# Reshaping a nanobody against the CheW-like domain of CheAY

The target is the CheW-like domain of CheAY, a sensor histidine kinase from Helicobacter pylori.

Target sequence: IIQALLVGVQEEYYAIPLSSVLETVRISQDEIYTVDGKSVLRLRDEVLSLVRLSDIFKVDAILESNSDVYVVIIGLADQKIGVIVDYLIGQEEVVIKSLGYYLKNTRGIAGATVRGDGKITLIVDVGAMMDMAKS

Starting nanobody: QVQLQESGGGLVQPGGSLRLSCAASGFTIRTKQLSWVRQAPGEGREWVSSILGRVPLDWYADSVKGRFTIARDNVKNTLYLLMDSLKSDDTAVYYCAKLKPSDNYPAEFYWGQGTQVTVSS

In silico complex, binder last:
């Protein structure tokens, strides 16, 4: 059982372990800058790399974008990254069911949880996700 | 327009088998989260099984694990529930459900009209 931040990306749900979440911010598109072809955000005298969760997990863009940009700031050790999601849902306790053998095809996913109504939420492996974002 | 149409229900004896179908239109099922949910007379809806194409895993309620198999045919855009070793407790209307995109809790679903499964001797 862990505490997690639930987020939405298109028609999919993800859970980010709360121990890795430093903060969340809501920004406008005008606050996103491009440096050497990469998106960045300036936040309190820091420059943070931004990546879209939909790009990391290759989620089809079926729904139209909101005008607001939601960024989850993730930290692991001394590394920080901003992760763009479509919407923030809330904080919740989740019970992790490991993917085990299937991790090869689901890099960046530590497990999944299913609720009593059948809703599936994919639990992010933050370390692997940050490695995937570094290319 | 999301539409789901279930079929394949019927009367079967205990120990028998059925295959339910859910024809989907208005979206492609390949990567979507889809579920089977059932409702027995006088009871609330009970989740049966879910599939998500992004992760090659099926999820099942404990009451059906080992007896039911969820599957999909991306060419026909159709979801299936293969039911084996049916018991009288499996008698219910079975619904196909697709998750609605929403930032609200609890989650909302599109539902089909259901197909009746009756298991009796």
């Amino acid at each position: 059982i862990i505490q997690a931040l639930l987020v939405g990306v298109q028609e999919e749900y993800y859970a980010i372990p709360l121990s890795s979440v430093l903060e969340t911010v809501r920004i406008s598109q005008d606050e996103i800058y491009t440096v050497d072809g990469k998106s960045v955000l300036r936040l309190r005298d820091e420059v943070l790399s931004l990546v879209r969760l939909s790009d990391i997990f290759k989620v089809d863009a079926i729904l139209e974008s909101n005008s607001d940009v939601y960024v989850v700031i993730i930290g692991l050790a001394d590394q920080k990254i901003g992760v763009i999601v479509d919407y923030l849902i809330g904080q919740e306790e989740v019970v992790i069911k490991s993917l085990g053998y299937y991790l090869k095809n689901t890099r960046g996913i530590a497990g999944a949880t299913v609720r009593g109504d059948g809703k599936i939420t994919l639990i992010v492996d933050v370390g692997a996700m940050m490695d995937m974002a570094k290319s | 327009q999301v539409q789901l149409q279930e079929s394949g229900g019927g009367l079967v004896q205990p120990g028998g088998s059925l295959r339910l179908s859910c024809a989907a239109s208005g979206f492609t099922i390949r990567t979507k989260q889809l579920s089977w949910v059932r409702q027995a007379p006088g009871e609330g809806r009970e989740w049966v099984s879910s599939i998500l194409g992004r992760v090659p895993l099926d999820w099942y309620a404990d009451s059906v694990k080992g007896r039911f198999t969820i599957a999909r045919d991306n060419v026909k855009n159709t979801l299936y529930l293969l039911m084996d070793s049916l018991k009288s407790d499996d008698t219910a209307v079975y619904y196909c459900a697709k998750l609605k995109p929403s930032d609200n809790y609890p989650a909302e679903f599109y539902w089909g009209q259901g197909t009746q499964v009756t298991v009796s001797s």

Every structure and outcome here is a computed prediction, with no affinity measured. Numbering is sequential along each chain, not an antibody scheme.

The starting binder meets an acidic patch with basic side chains: K32 and K98 pair with target E11, and R54 with target E12. In CDR2, L52 and W59 rest against target I120, while framework W47 covers target V114, D117 and G118. CDR3 reaches across target Y13, L63 and Y87. Each variant is built on the running best, initially this design.

## Q to D at position 33, R to L at 54, P to R at 101, P to D at 106

Q33 in CDR1 hydrogen-bonds to the target's I120 backbone, and R54 pairs with target E12. In CDR3, P101 touches target E11 and L63, and P106 grazes target R115.

The variant ranks far worse and has no reliable pose. Losing the R54 salt bridge is one plausible cause.

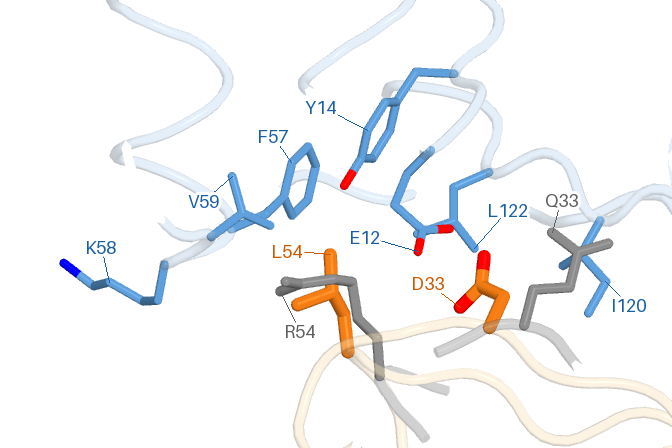
R to L at 54 and Q to D at 33 near target E12, F57 and I120, with old side chains gray, new ones orange and target residues blue. Here and below, any dashes link polar atoms that lie close in one sampled model; only those that persist from model to model count as bonds in the text.

## T to R at position 31, D to P at 58

T31 in CDR1 brushes target E12 and D60, while D58 in CDR2 has no lasting partner.

This pair probably underperforms in silico. R31 only skims the surface, and although P58 meets target Y102, W47 loses target V114 and D117. Proline may constrain CDR2 unhelpfully.

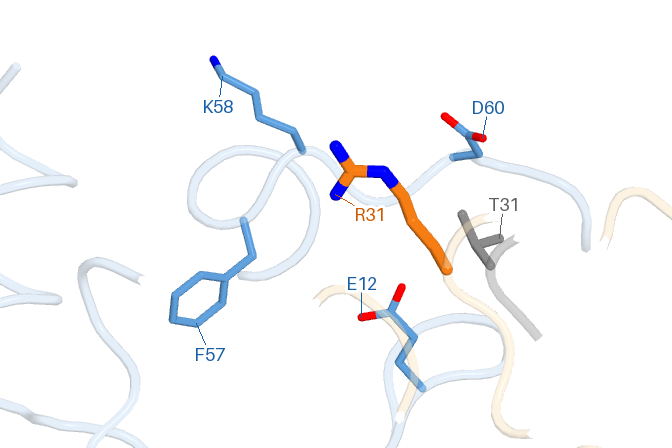
T to R at 31, beside target E12, F57, K58 and D60.

## V to L at position 55, P to G at 56, L to E at 99, S to N at 102

In CDR2, V55 touches target T106 and L122, and P56 target Y102. In CDR3, the binder's L99 and S102 both contact target Y13.

The result ranks worse. With no dependable pose, contacts cannot explain why.

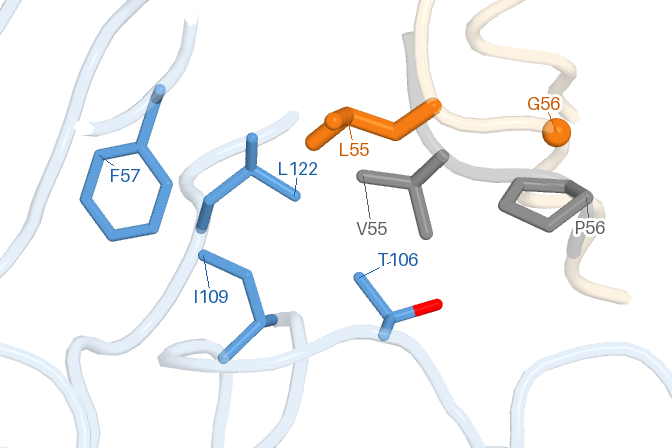
V to L at 55 and P to G at 56 near target T106 and L122, with the old binder overlaid on the new pose.

## Q to F at position 33, P to N at 101

Q33 lies against target K119 and I120, and P101 against target E11 and L63.

These substitutions are expected to reduce affinity sharply, and no convincing pose emerges. A bulky ring may fit poorly at 33, though the effect of removing proline cannot be separated out.

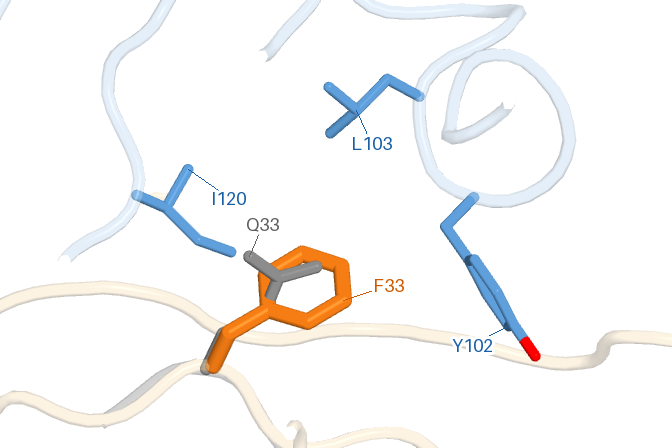
Q to F at 33 with target Y102, L103 and I120, the old binder overlaid on the new pose.

## D to R at position 103, P to N at 106

Both sit in CDR3, where D103 leans on target Y87 and P106 just reaches target R115.

The variant ranks better and becomes the running best. R103 keeps the contact with target Y87 and hydrogen-bonds to the target's E64 backbone, while N106 grazes target K119. Removing a negative charge near an acidic stretch may help.

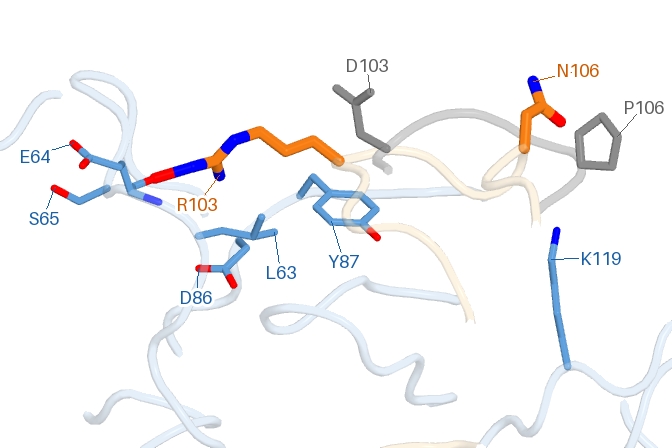
D to R at 103 and P to N at 106 near target E64, Y87 and K119, with the old binder overlaid on the new pose.

## P to D at position 56, S to G at 102

P56 now skims target Y102 and T106, and the backbone of S102 bonds to target Y87.

The pair outperforms the running best in silico and is carried forward. D56 only brushes target K104, while the G102 backbone bonds to target Y13. Glycine's flexibility may let CDR3 settle more comfortably.

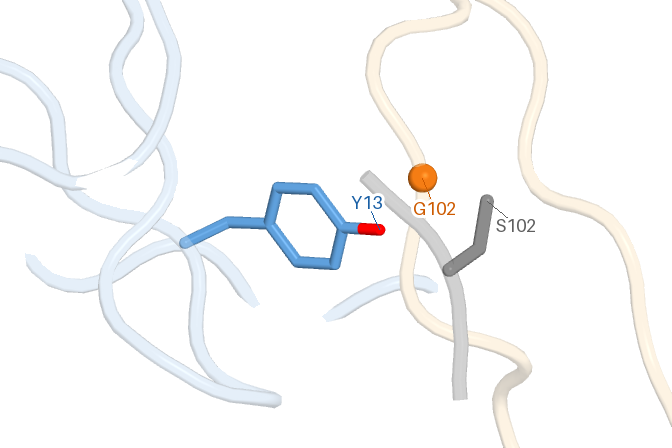
S to G at 102, beside target Y13.

## T to R at position 31, N to G at 104

T31 lightly touches target E12 and D60, as N104 in CDR3 does target I89 and K119.

The ranking is essentially unchanged, so neither is kept. R31 gains a salt bridge to target D60 and a bond to the target's K58 backbone, while G104 stays peripheral. Losses elsewhere, including K32 against target E11, may cancel the gain.

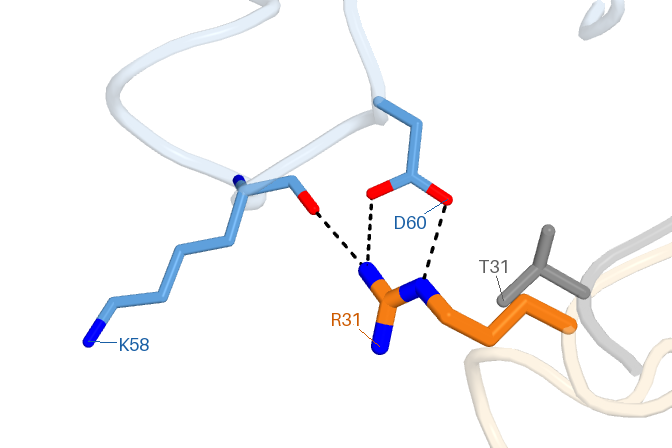
T to R at 31, with target K58 and D60.

## Q to Y at position 33, W to I at 59

Q33 bonds to the target's I120 backbone, and W59 spreads over target K97, L99, A112 and V114.

A large drop in affinity is predicted. Y33 bonds to the target's G118 backbone, which the binder's S50 releases. I59 touches target Y101, V114 and I120, but may be a poor substitute for a broad aromatic face.

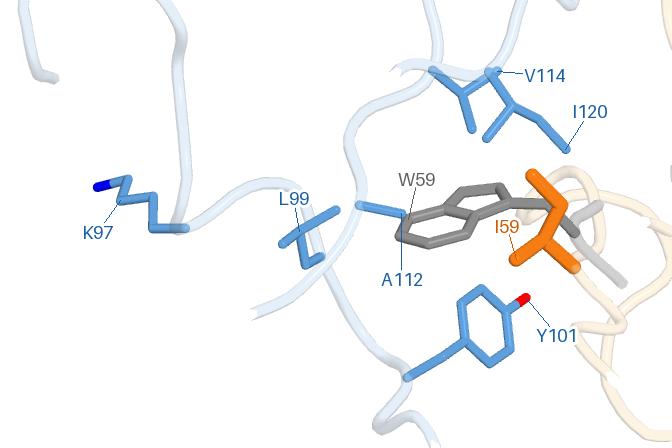
W to I at 59, among target L99, Y101, V114 and I120.

## D to Q at position 56, W to Y at 59, K to Q at 100, R to I at 103

D56 grazes target K104, and K100 target Y13. W59 covers the patch around target V114, while R103 now contacts target Y70 and Y87.

The variant ranks about level, and the running best stands. Y59 rests on target V114 and I120, and the Q56 and Q100 backbones bond to target Y101 and Y13, respectively. I103 loses contact. Another aromatic seems tolerable at 59, although the new bonds could mask a cost.

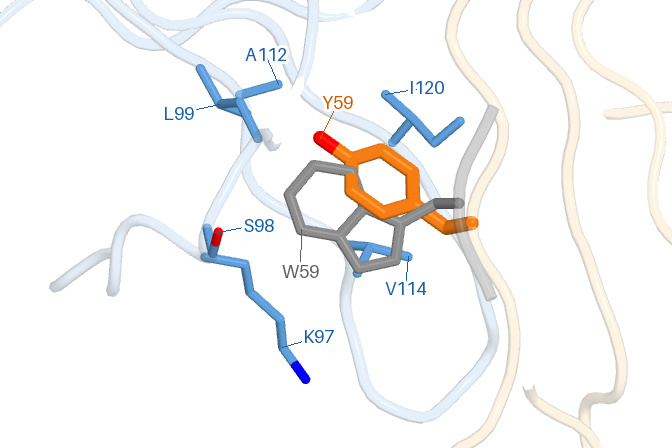
W to Y at 59, near target L99, A112, V114 and I120.

## Q to I at position 33, L to N at 52, N to Y at 106, F to K at 109

Q33 touches target I120, and L52 spans target E12, I120 and L122. In CDR3, N106 brushes target R115, and F109 target D117.

This combination underperforms in silico. The pose shifts, with I33 meeting target E11, N52 bonding to target E12 and Y106 engaging target R115 and K119. K109 stays marginal. Removing leucine from a hydrophobic patch may outweigh the new bonds.

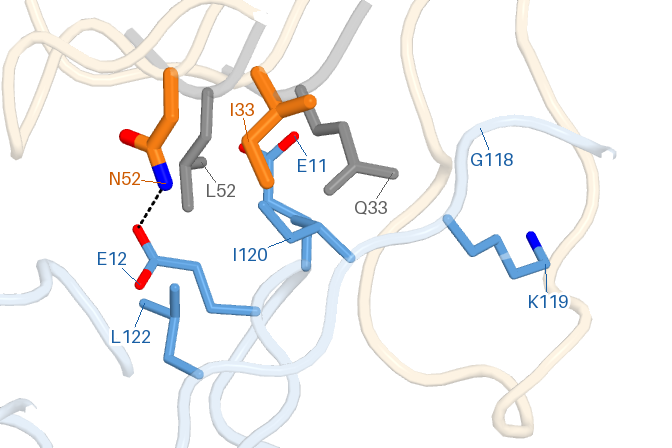
Q to I at 33 and L to N at 52, with target E11, E12, I120 and L122.

## R to M at position 54, V to P at 55, L to Y at 99, R to H at 103

R54 pairs with target E12 and bonds to the target's Y14 and F57 backbone. The binder's V55, L99 and R103 touch target T106, Y13 and Y87, respectively.

The variant ranks far worse. M54 has no stable partner and P55 makes only glancing contact, although Y99 bonds to target Y13 and H103 retains target Y87. Methionine cannot reproduce arginine's polar network, which is the likeliest cost.

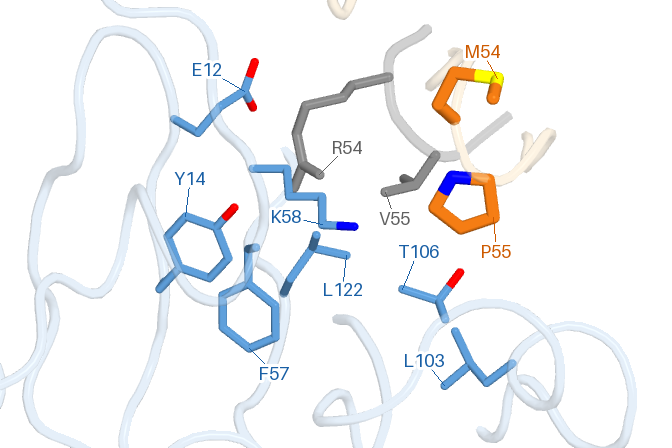
R to M at 54 and V to P at 55, near target E12, Y14, F57 and T106.

## Q to I at position 33, F to Y at 109

Q33 holds the target's I120 backbone, while F109 sits at the edge of target D117.

Predicted affinity hardly moves, and neither substitution is adopted. The pose shifts, bringing I33 to target E11, and Y109 skims target D117 and K119. A new bond from W59 to the target's G118 backbone may help offset the lost glutamine.

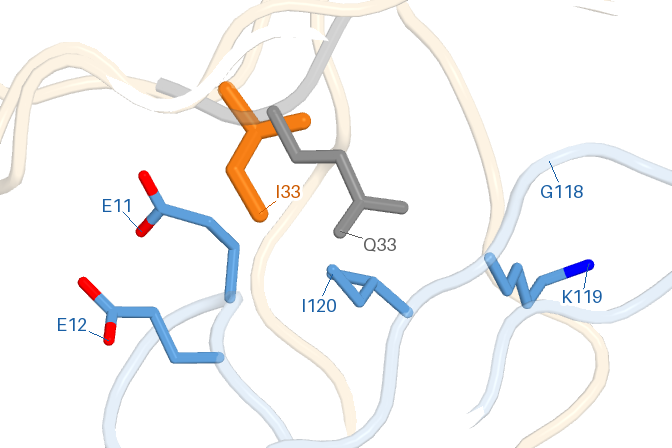
Q to I at 33, with target E11, G118 and I120.

## K to H at position 32, W to D at 59, P to L at 101, F to R at 109

K32 and P101 both touch target E11. W59 covers target L99, A112 and V114, and F109 grazes target D117.

Together, the changes are expected to reduce affinity. H32 bonds to target E11, L101 adds target Q10 and Y13, and R109 forms a salt bridge with target D117. D59, however, keeps only target V114, suggesting that a small acid suits this greasy patch poorly.

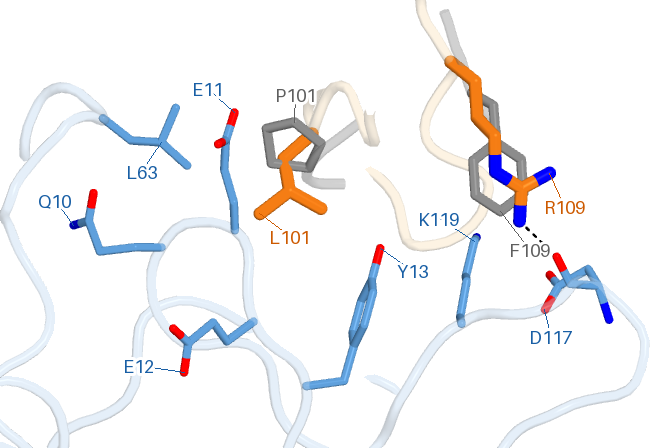
P to L at 101 and F to R at 109, near target Y13, L63 and D117.

## K to R at position 32, L to E at 99, N to G at 104, F to Y at 109

K32 rests against target E11, and the binder's L99 against target Y13. N104 brushes target I89 and K119, and F109 target D117.

This set is expected to enhance affinity and becomes the running best. R32 pairs with target E11 and touches target I62. E99 bonds to target Y13 and forms a salt bridge with target K119, which also bonds to Y109. G104 stays peripheral, and Q33 releases target I120.

Better charge pairing is a likely reason. Still, no substitution is isolated, and E99 also appears in an earlier variant that ranks worse.

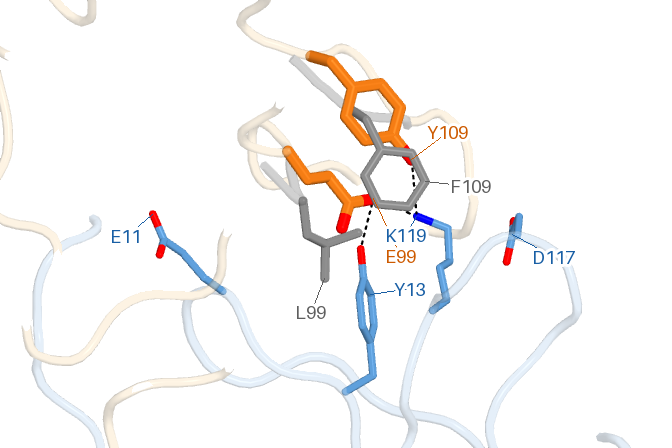
L to E at 99 and F to Y at 109, with target Y13, D117 and K119.

## T to R at position 31 and D to P at 58, on a different background

T31 now hydrogen-bonds to target D60, while D58 still lacks a lasting partner.

Here the pair ranks far worse. R31 pairs with target D60 and P58 meets target Y102, but L52, R54 and W59 each lose a contact. That pattern suggests proline disturbs CDR2.

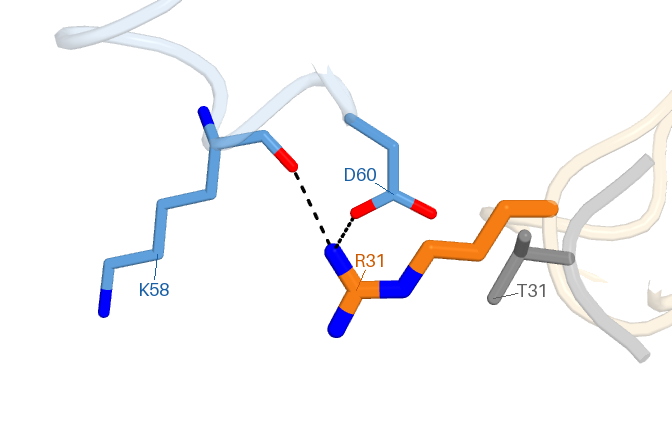
T to R at 31, beside target K58 and D60.

## R to S at position 30, R to Y at 32, P to S at 101, Y to D at 109

R30 in CDR1 has no regular partner, whereas R32 pairs with target E11. P101 touches target L63, and Y109 bonds to target K119.

In silico, the variant underperforms by a wide margin. Y32 keeps only target I62, the S101 backbone bonds to target Y13, and neither S30 nor D109 engages. The lost links to target E11 and K119 probably contribute.

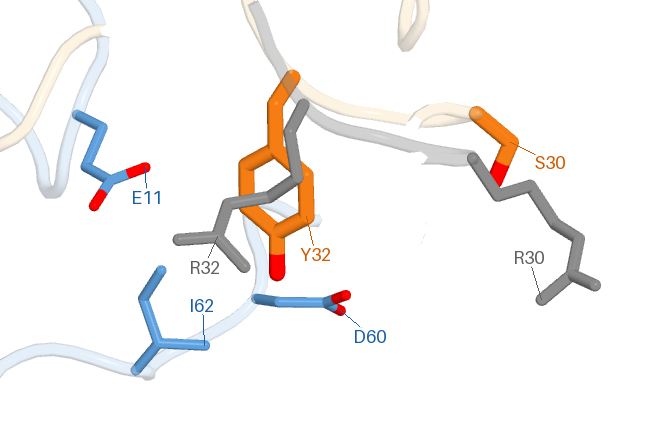
R to Y at 32 and R to S at 30, with target E11, D60 and I62.

## T to R at position 31, P to S at 101

T31 bonds to target D60, and P101 lies against target L63.

The outcome is roughly a tie, leaving the running best in place. R31 forms a salt bridge with target D60, and S101 bonds to target E11 while retaining target L63. These polar contacts may be worth little more than those they replace.

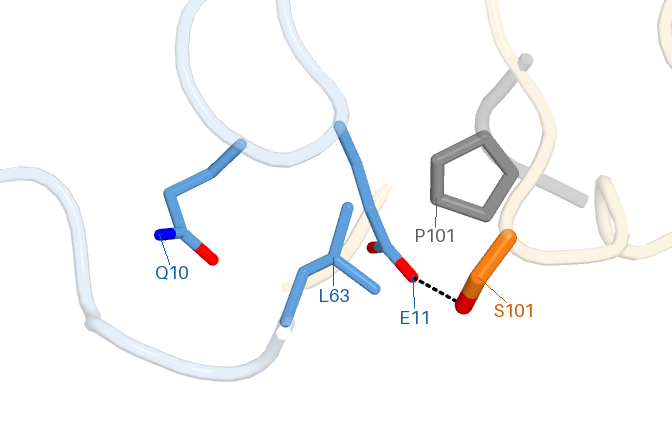
P to S at 101, near target Q10, E11 and L63.

## The overall best design

Final sequence: QVQLQESGGGLVQPGGSLRLSCAASGFTIRTRQLSWVRQAPGEGREWVSSILGRVDLDWYADSVKGRFTIARDNVKNTLYLLMDSLKSDDTAVYYCAKEKPGRGYNAEYYWGQGTQVTVSS

This design carries K to R at position 32, P to D at 56, L to E at 99, S to G at 102, D to R at 103, N to G at 104, P to N at 106 and F to Y at 109. It ranks far better than the start, and its interface is predicted with moderate confidence.

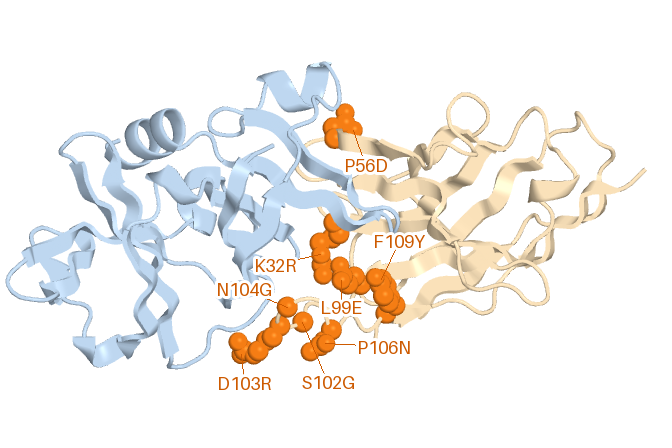
The whole final complex, with the target pale blue, the binder pale orange and side chains that differ from the start as orange spheres.

## What this target wants from a binder

Because substitutions always come in groups, these preferences are inferences. The predictions favor basic residues at binder positions 32 and 54, facing target E11 and E12, supported by the unchanged K98. Around target Y13 and K119, they favor glutamate at 99 together with tyrosine at 109.

The target's hydrophobic patch at V114 and I120 appears to want an aromatic at binder position 59. The binder's W47, L52, L57 and Y105 supply further packing, and glycine at 102 suits a backbone bond to a target tyrosine.

The predictions disfavor combinations that remove R54, put a small acid or an aliphatic residue at 59, place an aromatic or acid at 33, or introduce proline at 58. An extra salt bridge from position 31 brings no predicted gain, so preserving the central charge pairs and aromatic packing looks more valuable than adding contacts at the rim.